The target is a homeobox domain-containing protein from Vairimorpha necatrix: MNNFLDDNTLAEALFGLIKLKKENKRYKPRSYTQVKEYVLFHTYERVQWPSLNLVEDLSVLLDLNINSIKWWFQKKRRNMTPEERKNKNCDDVDRKYLLYLYKWANVLNSEKK

The starting antibody Fv, numbered sequentially along each chain, is: VH: QVQLLESGAELARPGASVKLSCKASGYTFTYYSMQWVRQRPGQGLEWIGAIELYNGTIRYSQKFKGKATLTADTSSSTASMQLSSLASEDSAVYYCARTTPTNDYWGQGTSVTVSS VL: DIQMTQSPSSLSASLGGKVTITCKANQDIFELLAWYQHKPGKGPRLLIYYADSLQSGISSRFSGSGSGRDYSFSISNLEPEDAATYYCLQRRSPSNTFGGGTKLEIK

In silico complex, binder last:
């Protein structure tokens, strides 16, 4: 029994709302490039070979198509040092962590004009 | 291996300025935040400011606007903080820290002593 | 700047016990809150980020909770090494703010 939703349930609800916004609207992308780059980079920091599920979550969160995200990760991997390649990380990243990155990226970009 | 090496202890007179440095190694300097924190003797931690090297943003606590100036030199992977118009209240240990969303790495601290 | 009220300012507890420390913000900080441990002569150590997420390598004896303006931090099964000063840090605003700190002594 839950008196309140946990963070994972809230993350699922947020993703659902983002999907609905995109389906319903005259979506007008603004300059979110630095927010998107921040989220992608700090996801890459934890997982250099993201699963399809993670790529799909990033696509929903960042309003980027799946191939753009796969290309972004592929491009980052080209710059890996030999040491980084030996320490390959294939862990996953859940939606709670993605929501955290998104919130924090927006804080960091709220002062920039 | 991430390392932050802070510059050595400073002794200054009231009204002077000092520049503290924090040399980073073991990571890609331009991808992360560098923050500055101080602790005066017998006091708690005070957040001073941060420089976001990824996007160039610099942030200050209201208390330290005009007192602290944060800069970075990417060619030497060095973050710096200049403290101006020093007063006895500025005597403290000053830390730099490289921060990520989930992890911090801290320098050893630099002591600044302002004596009349 | 967002103000953080941390309590208590000091605390004494027995080995094997449990302690709880609170921080209250003067506005909603949307779980963008961290908890730090600080021992004399060392830099601070991040324990918990995002209100309740344990930093890698930190014992599960440490925990965090809270939302909105009200946050709590607990240490269970106290050990002598837990004697330190603990701080919350809000990261909601671009100008971060530490709480006043809680000095924990182990009897």
């Amino acid at each position: 029994m839950n008196n309140f939703l946990d963070d994972n349930t809230l993350a699922e609800a947020l993703f659902g709302l983002i999907k609905l916004k995109k389906e319903n609207k005259r979506y007008k992308p603004r300059s979110y490039t630095q927010v998107k780059e921040y989220v992608l980079f700090h996801t890459y920091e934890r997982v250099q070979w993201p699963s399809l599920n993670l790529v799909e979550d990033l696509s929903v969160l960042l309003d980027l198509n799946i191939n753009s995200i796969k290309w972004w990760f592929q491009k980052k991997r080209r710059n890996m040092t030999p040491e980084e390649r030996k320490n390959k990380n294939c862990d996953d990243v859940d939606r709670k962590y993605l929501l955290y990155l998104y919130k924090w990226a927006n804080v960091l970009n709220s002062e920039k004009k | 291996q991430v390392q932050l090496l802070e510059s050595g202890a400073e002794l200054a007179r009231p009204g002077a300025s000092v520049k503290l440095s924090c040399k980073a190694s073991g990571y890609t300097f331009t991808y992360y935040s560098m923050q500055w924190v101080r602790q005066r003797p017998g006091q708690g931690l005070e957040w001073i400011g941060a420089i976001e090297l990824y996007n160039g943003t610099i942030r200050y606590s209201q208390k330290f606007k005009g007192k602290a100036t944060l800069t970075a030199d990417t060619s030497s992977s060095t973050a710096s903080m200049q403290l101006s118009s020093l007063a006895s209240e500025d005597s403290a240990v000053y830390y730099c820290a490289r921060t990520t969303p989930t992890n911090d790495y801290w320098g050893q601290g630099t002591s600044v002593t302002v004596s009349s | 700047d967002i103000q953080m009220t941390q309590s208590p300012s000091s605390l004494s507890a027995s080995l094997g016990g449990k302690v709880t420390i609170t921080c209250k913000a003067n506005q909603d900080i949307f779980e963008l809150l961290a908890w730090y441990q600080h021992k004399p002569g060392k830099g601070p150590r991040l324990l918990i980020y995002y209100a309740d997420s344990l930093q890698s390598g930190i014992s599960s004896r440490f925990s965090g909770s809270g939302s909105g303006r009200d946050y709590s931090f607990s240490i269970s099964n106290l050990e002598p090494e837990d004697a330190a000063t603990y701080y919350c840090l809000q990261r909601r605003s671009p100008s971060n703010t530490f709480g006043g700190g809680t000095k924990l002594e182990i009897k």

Every structure and outcome here comes from computation, with nothing measured in a lab.

Q: True or false: heavy Y32L/T100N with light S93M weakens predicted binding.

A: False; it barely shifts, and the starting design stays. Heavy Y32 lies against target F41, H42 and E45 and hydrogen-bonds to E45, whereas leucine makes no lasting contact. The other two positions only graze the target, before and after. The contacts don't explain why losing the tyrosine costs so little.

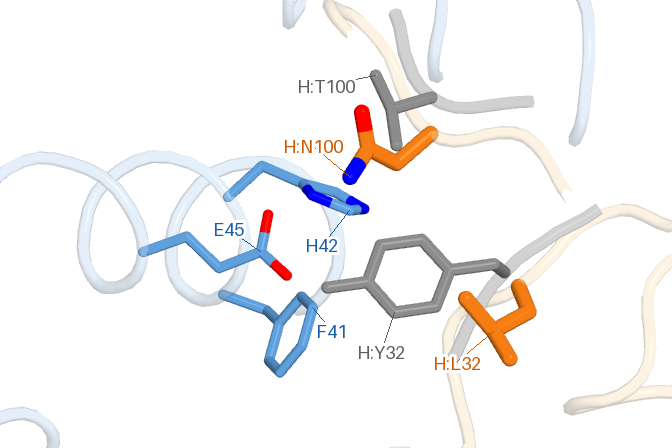
Heavy Y32L/T100N is shown near target F41, H42 and E45, with old side chains gray, new ones orange and target residues blue. In every panel, a dashed line is a polar contact in that particular model; the text counts only contacts that most of the models share.

Q: What's heavy Y54D/T100V likely to do to binding?

A: Likely diminish it greatly. Heavy Y54 rests on target E37 and hydrogen-bonds to it, while heavy T100 brushes target E45. The mutant cannot be placed reliably. An aspartate beside E37 could be repelled, though the two changes aren't tested apart.

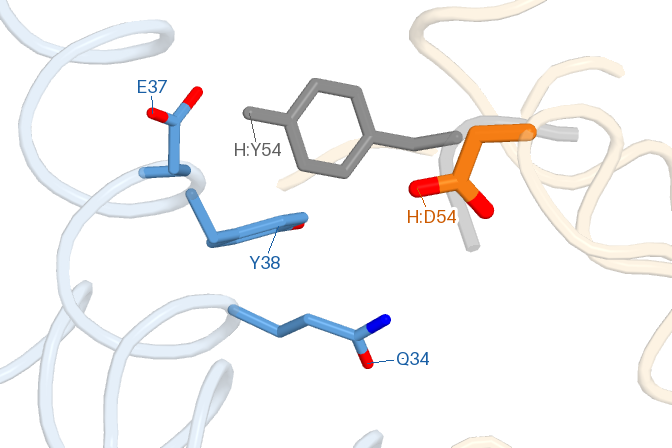
Heavy Y54D, laid onto the earlier pose, is shown with target Q34, E37 and Y38.

Q: Is heavy R59Y a gain, a loss or neutral for predicted binding?

A: A loss. The arginine only skims target W104 and L108, and the mutant's position on the target is uncertain, so the contacts offer no clear cause.

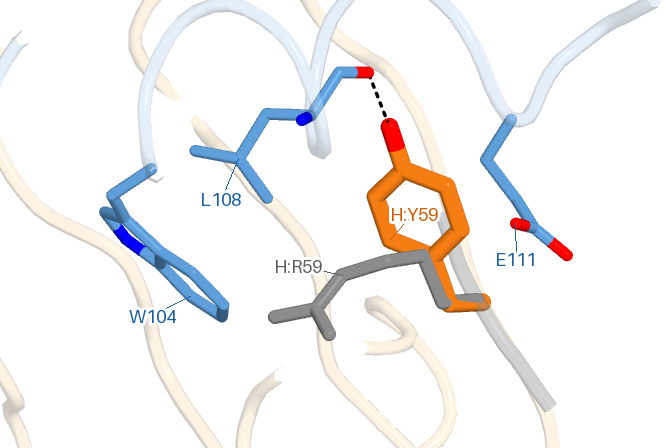
Heavy R59Y is shown with target W104, L108 and E111.

Q: Is predicted binding gained or reduced with light D52Y?

A: Reduced. Light D52, in CDR-L2, forms a salt bridge with target K96. The mutant has no dependable pose, but an uncharged tyrosine cannot make that bridge, which plausibly explains the drop.

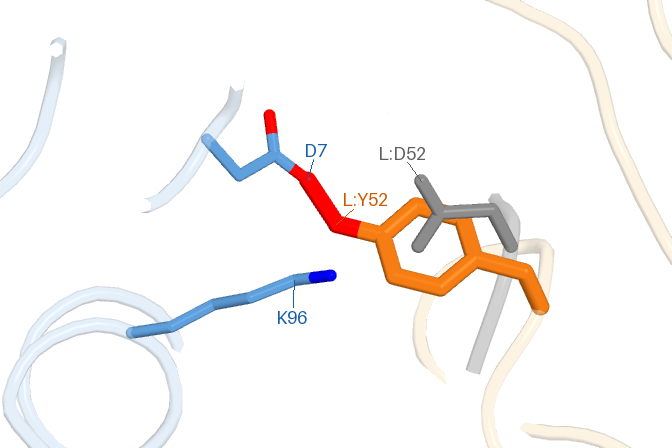
Light D52Y is shown with target D7 and K96.

Q: True or false: light L32F/P94L weakens predicted binding.

A: True, and by a lot. Light L32 sits against target Y100 and K103, and light P94 against target E111. Both replacements are bulkier, but without a trustworthy model of the complex, neither can be singled out.

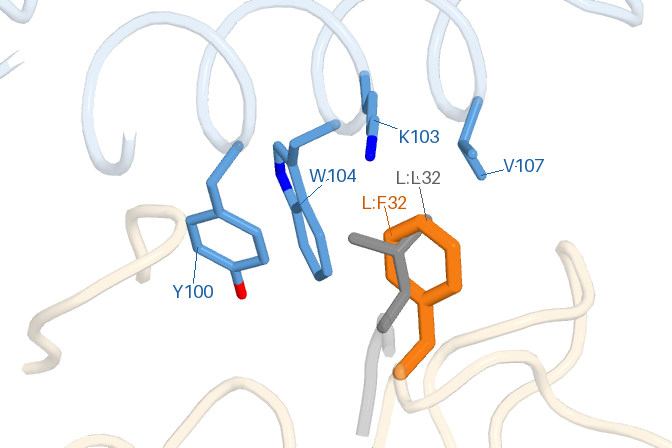
Light L32F is shown with target Y100, K103, W104 and V107.

Q: What's light Y49D/S53Y/N96Y likely to do to binding?

A: Likely diminish it sharply. Light Y49, a framework residue, leans on target Y100, while light S53 and N96 hardly reach target K96 and W104, respectively. The new placement is unclear. Trading a ring for a charge may cost packing, or the added tyrosines may crowd the interface.

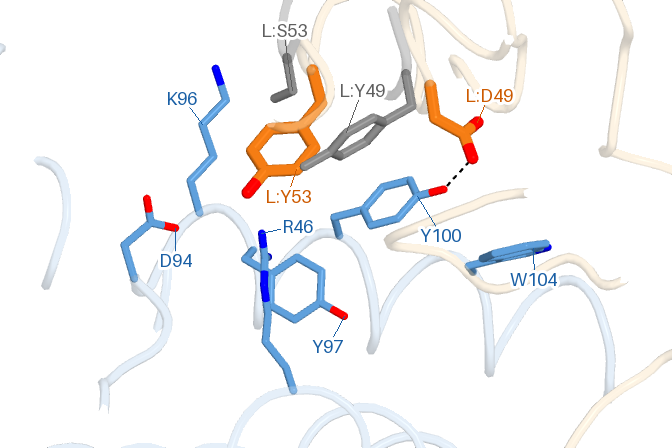
Light Y49D/S53Y is shown with target R46, D94, K96, Y97, Y100 and W104.

Q: Is heavy Y31F with light Y49L/P94S a gain, a loss or neutral?

A: A large predicted loss. Heavy Y31 contacts target F41 and hydrogen-bonds to K76, while light Y49 and P94 meet target Y100 and E111. The changes remove a hydroxyl, an aromatic ring and proline's rigidity together. With no reliable pose, any of them could be responsible.

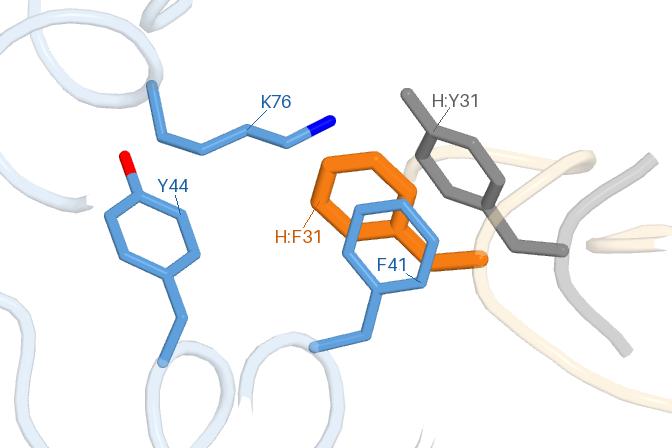
Heavy Y31F is shown with target F41, Y44 and K76.

Q: Is predicted binding gained or reduced with heavy N55F?

A: Gained, making this the best design so far. The CDR-H2 asparagine scarcely reaches target Q34 and N109, whereas phenylalanine nestles among Q34, Y38, L108 and N109. The ring probably covers helical surface that the small polar residue leaves open. Nearby, heavy Y54 adds a backbone hydrogen bond to target Q34 and contact with Y38, and heavy T57 reaches target K112.

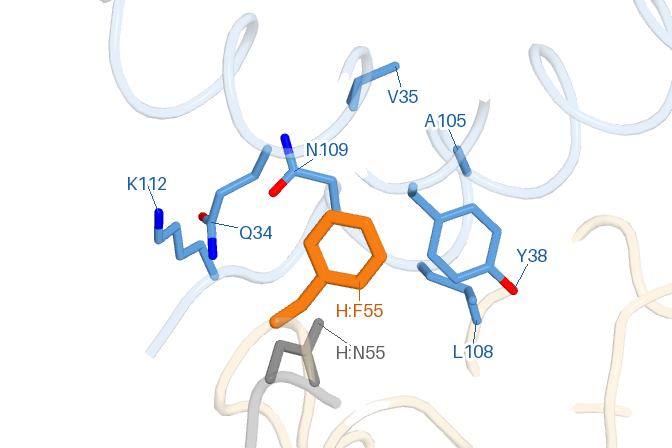
Heavy N55F is shown with target Q34, V35, Y38, A105, L108, N109 and K112.

Q: True or false: adding light D52H/P94N weakens predicted binding.

A: True. Light H52 gives up the salt bridge to target K96 for a hydrogen bond to D7. Light P94 now only grazes target V107 and S110, while asparagine hydrogen-bonds to S110 and E111 and rests on E111. As with light D52Y, the missing charge pair may matter, here perhaps outweighing the new bonds.

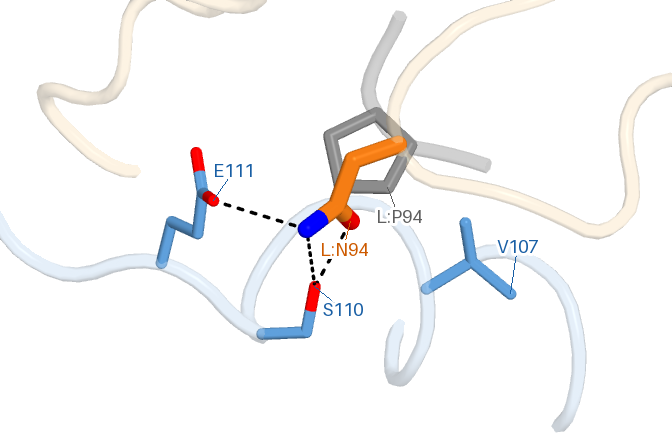
Light P94N is shown with target V107, S110 and E111.

Q: What's heavy F55K likely to do to binding?

A: Likely diminish it. Lysine keeps contact with target Q34 but loses Y38, L108 and N109, suggesting that a flexible, charged chain suits this partly hydrophobic patch poorly. Heavy T57 also leaves target K112, and hydrogen bonds disappear from heavy Y54's backbone to target Q34 and from light Y49 to target R46.

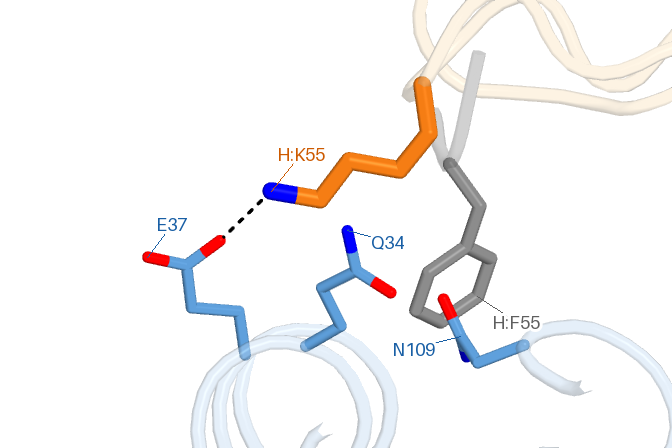
Heavy F55K is shown with target Q34, E37 and N109, the old binder laid onto the new pose.

Q: Is heavy F55Y a gain, a loss or neutral for predicted binding?

A: A loss. Tyrosine meets the same target residues, Q34, Y38, L108 and N109, so the contacts don't account for it. One possibility is that its hydroxyl sheds water without finding a new partner.

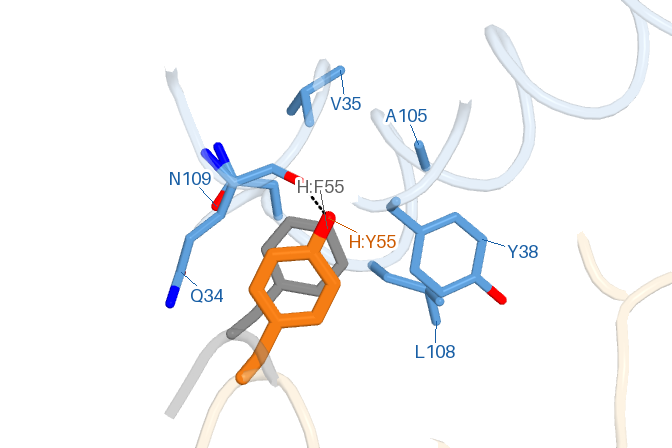
Heavy F55Y is shown with target Q34, V35, Y38, A105, L108 and N109.

Q: Is predicted binding gained or reduced with heavy P101V and light Y49I/Y50V?

A: Reduced. Heavy P101, in CDR-H3, fits among target Y38, H42, Y100, L101 and W104, its backbone bonding to Y100; valine reaches only Y97. Light I49 loses target R46 and Y100, and light V50 keeps target Y100 but loses K96 and K103.

The binder shifts, gaining contacts through heavy Y31 and R59 while light F30, E31 and L32 let go of target K103. The branched replacements seem unable to match the rings' fit, though their separate effects are unknown.

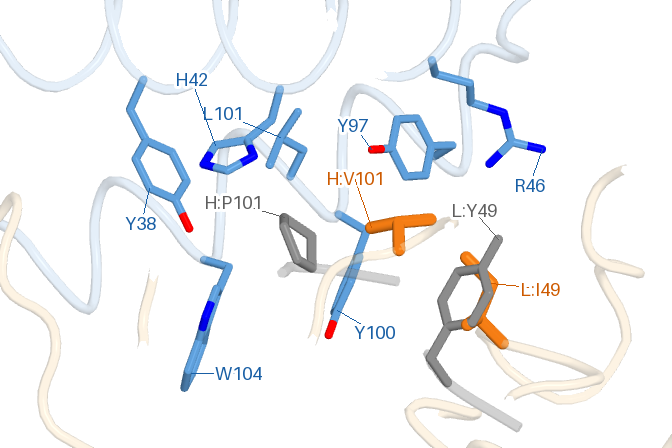
Heavy P101V and light Y49I are shown with target Y38, H42, R46, Y97, Y100, L101 and W104.

Q: True or false: heavy T100G with light L32F weakens predicted binding.

A: False; predicted binding strengthens, and both changes carry forward. Light F32 keeps leucine's contacts with target Y100 and K103 and adds W104 and V107. Heavy position 100 has no stable contact either way. Heavy Y31 gains hydrogen bonds to target E37 and H42, while light F30 and E31 lose their bonds to target K103.

Light L32F fares badly in the earlier pairing with P94L, so context evidently matters. Glycine may make room for the ring, but no mutant isolates that effect.

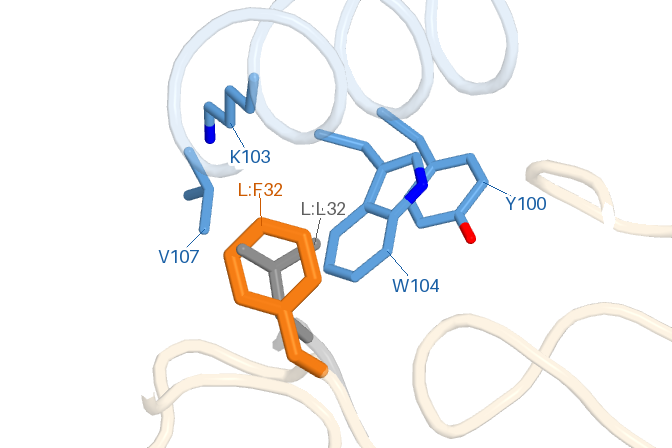
Light L32F is shown with target Y100, K103, W104 and V107.

Q: What's light P94S likely to do to binding?

A: Likely nothing much, so it isn't kept. Proline and serine both just brush target E111. Heavy R59's salt bridge to target E111 and heavy Y31's packing against target E37 vanish at little apparent cost. This hints that heavy Y31F or light Y49L drives their earlier joint loss, although the background differs.

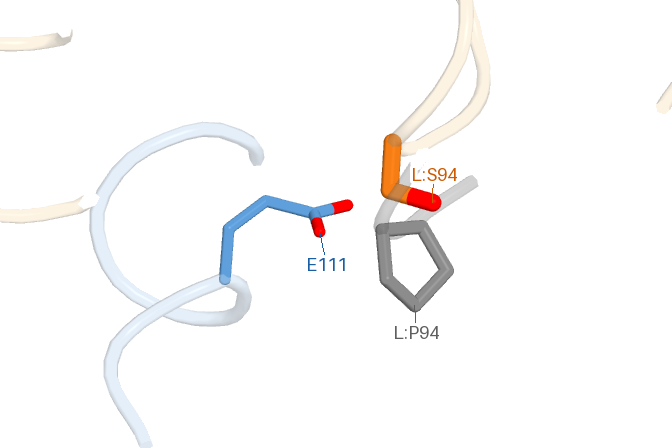
Light P94S is shown with target E111.

Q: Is heavy F55L with light Y50K a gain, a loss or neutral?

A: A large predicted loss. Heavy L55 holds target Q34, Y38 and L108 and adds V35, but loses A105, N109 and K112. Light K50 stays against target Y100 and forms a salt bridge with D7, while the bridges from light D52 to target K96 and heavy R59 to target E111 break. Leucine's shorter reach and the rearranged charges may both contribute.

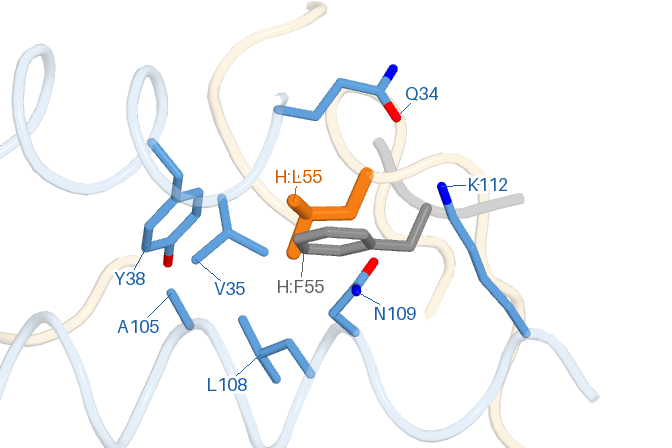
Heavy F55L is shown with target Q34, V35, Y38, A105, L108, N109 and K112.

Q: Is predicted binding gained or reduced with heavy S33G/Y54F and light P94S?

A: Gained, and all three join the best design so far. Heavy F54 loses tyrosine's hydrogen bond to the backbone of target Q34, but keeps its own backbone bond and extends its packing from Q34 and Y38 to E37. Heavy position 33 has no lasting contact before or after. Light S94 turns a glancing touch on target E111 into a backbone hydrogen bond.

Elsewhere, light R91 bonds to target Y100, while heavy T102 loses its packing and heavy R59 its salt bridge. Since light P94S alone is neutral, the gain probably needs at least one heavy change.

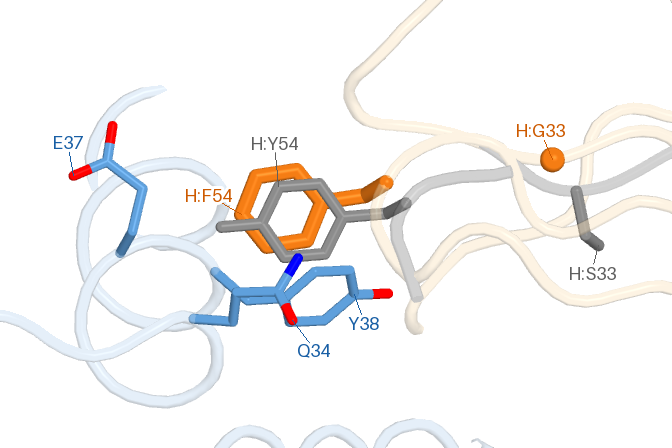
Heavy S33G/Y54F is shown with target Q34, E37 and Y38.

Q: True or false: heavy F55K/G100S with light S94T weakens predicted binding.

A: True, severely. Of phenylalanine's broad patch, heavy K55 retains only target N109. Heavy S100 loses the backbone hydrogen bond that glycine now makes to target W104, and light T94 touches target E111 without serine's bond. New links from heavy R59 to target E111 and light S53 to target K96 don't compensate. Heavy F55K, harmful alone, is probably part of the cause.

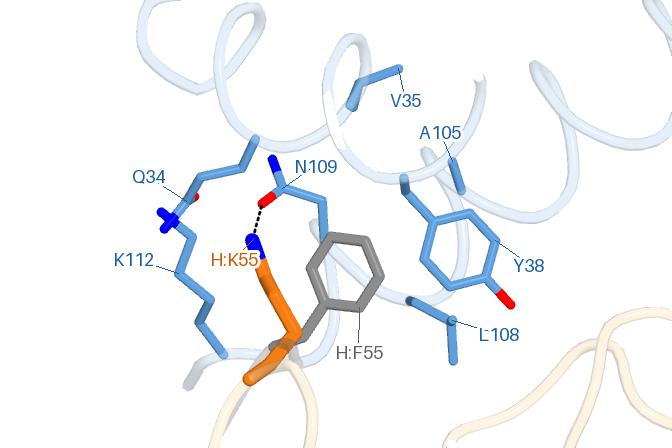
Heavy F55K is shown with target Q34, V35, Y38, A105, L108, N109 and K112.

Q: Which design is best overall?

A: The one carrying heavy S33G/Y54F/N55F/T100G and light L32F/P94S, which has a confidently modelled interface and is predicted to bind far better than the start: VH: QVQLLESGAELARPGASVKLSCKASGYTFTYYGMQWVRQRPGQGLEWIGAIELFFGTIRYSQKFKGKATLTADTSSSTASMQLSSLASEDSAVYYCARTGPTNDYWGQGTSVTVSS VL: DIQMTQSPSSLSASLGGKVTITCKANQDIFEFLAWYQHKPGKGPRLLIYYADSLQSGISSRFSGSGSGRDYSFSISNLEPEDAATYYCLQRRSSSNTFGGGTKLEIK

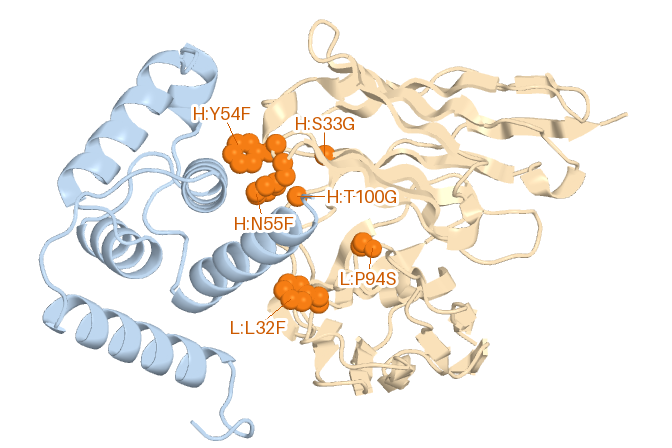
The whole final complex shows the target in pale blue, the binder in pale orange and the changed side chains as orange spheres.

Q: What does this target want from a binder?

A: The predictions favor rings laid against its helices. The clearest case is phenylalanine at heavy 55, beside target Y38 and L108, where it outperforms asparagine, lysine and even tyrosine. On the evidence of combined changes, they also favor heavy F54 against target Q34, E37 and Y38, and heavy P101 with light F32, Y49 and Y50 around target Y100 and W104, accompanied by glycines at heavy 33 and 100.

Among charged residues, they favor keeping light D52 for target K96, and heavy R59 for less obvious reasons. Light 94 accepts proline or serine. They disfavor mutants that put an acid near target E37 or strip the rings from light 49 and 50, and extra polar bonds do not reliably make up for lost packing.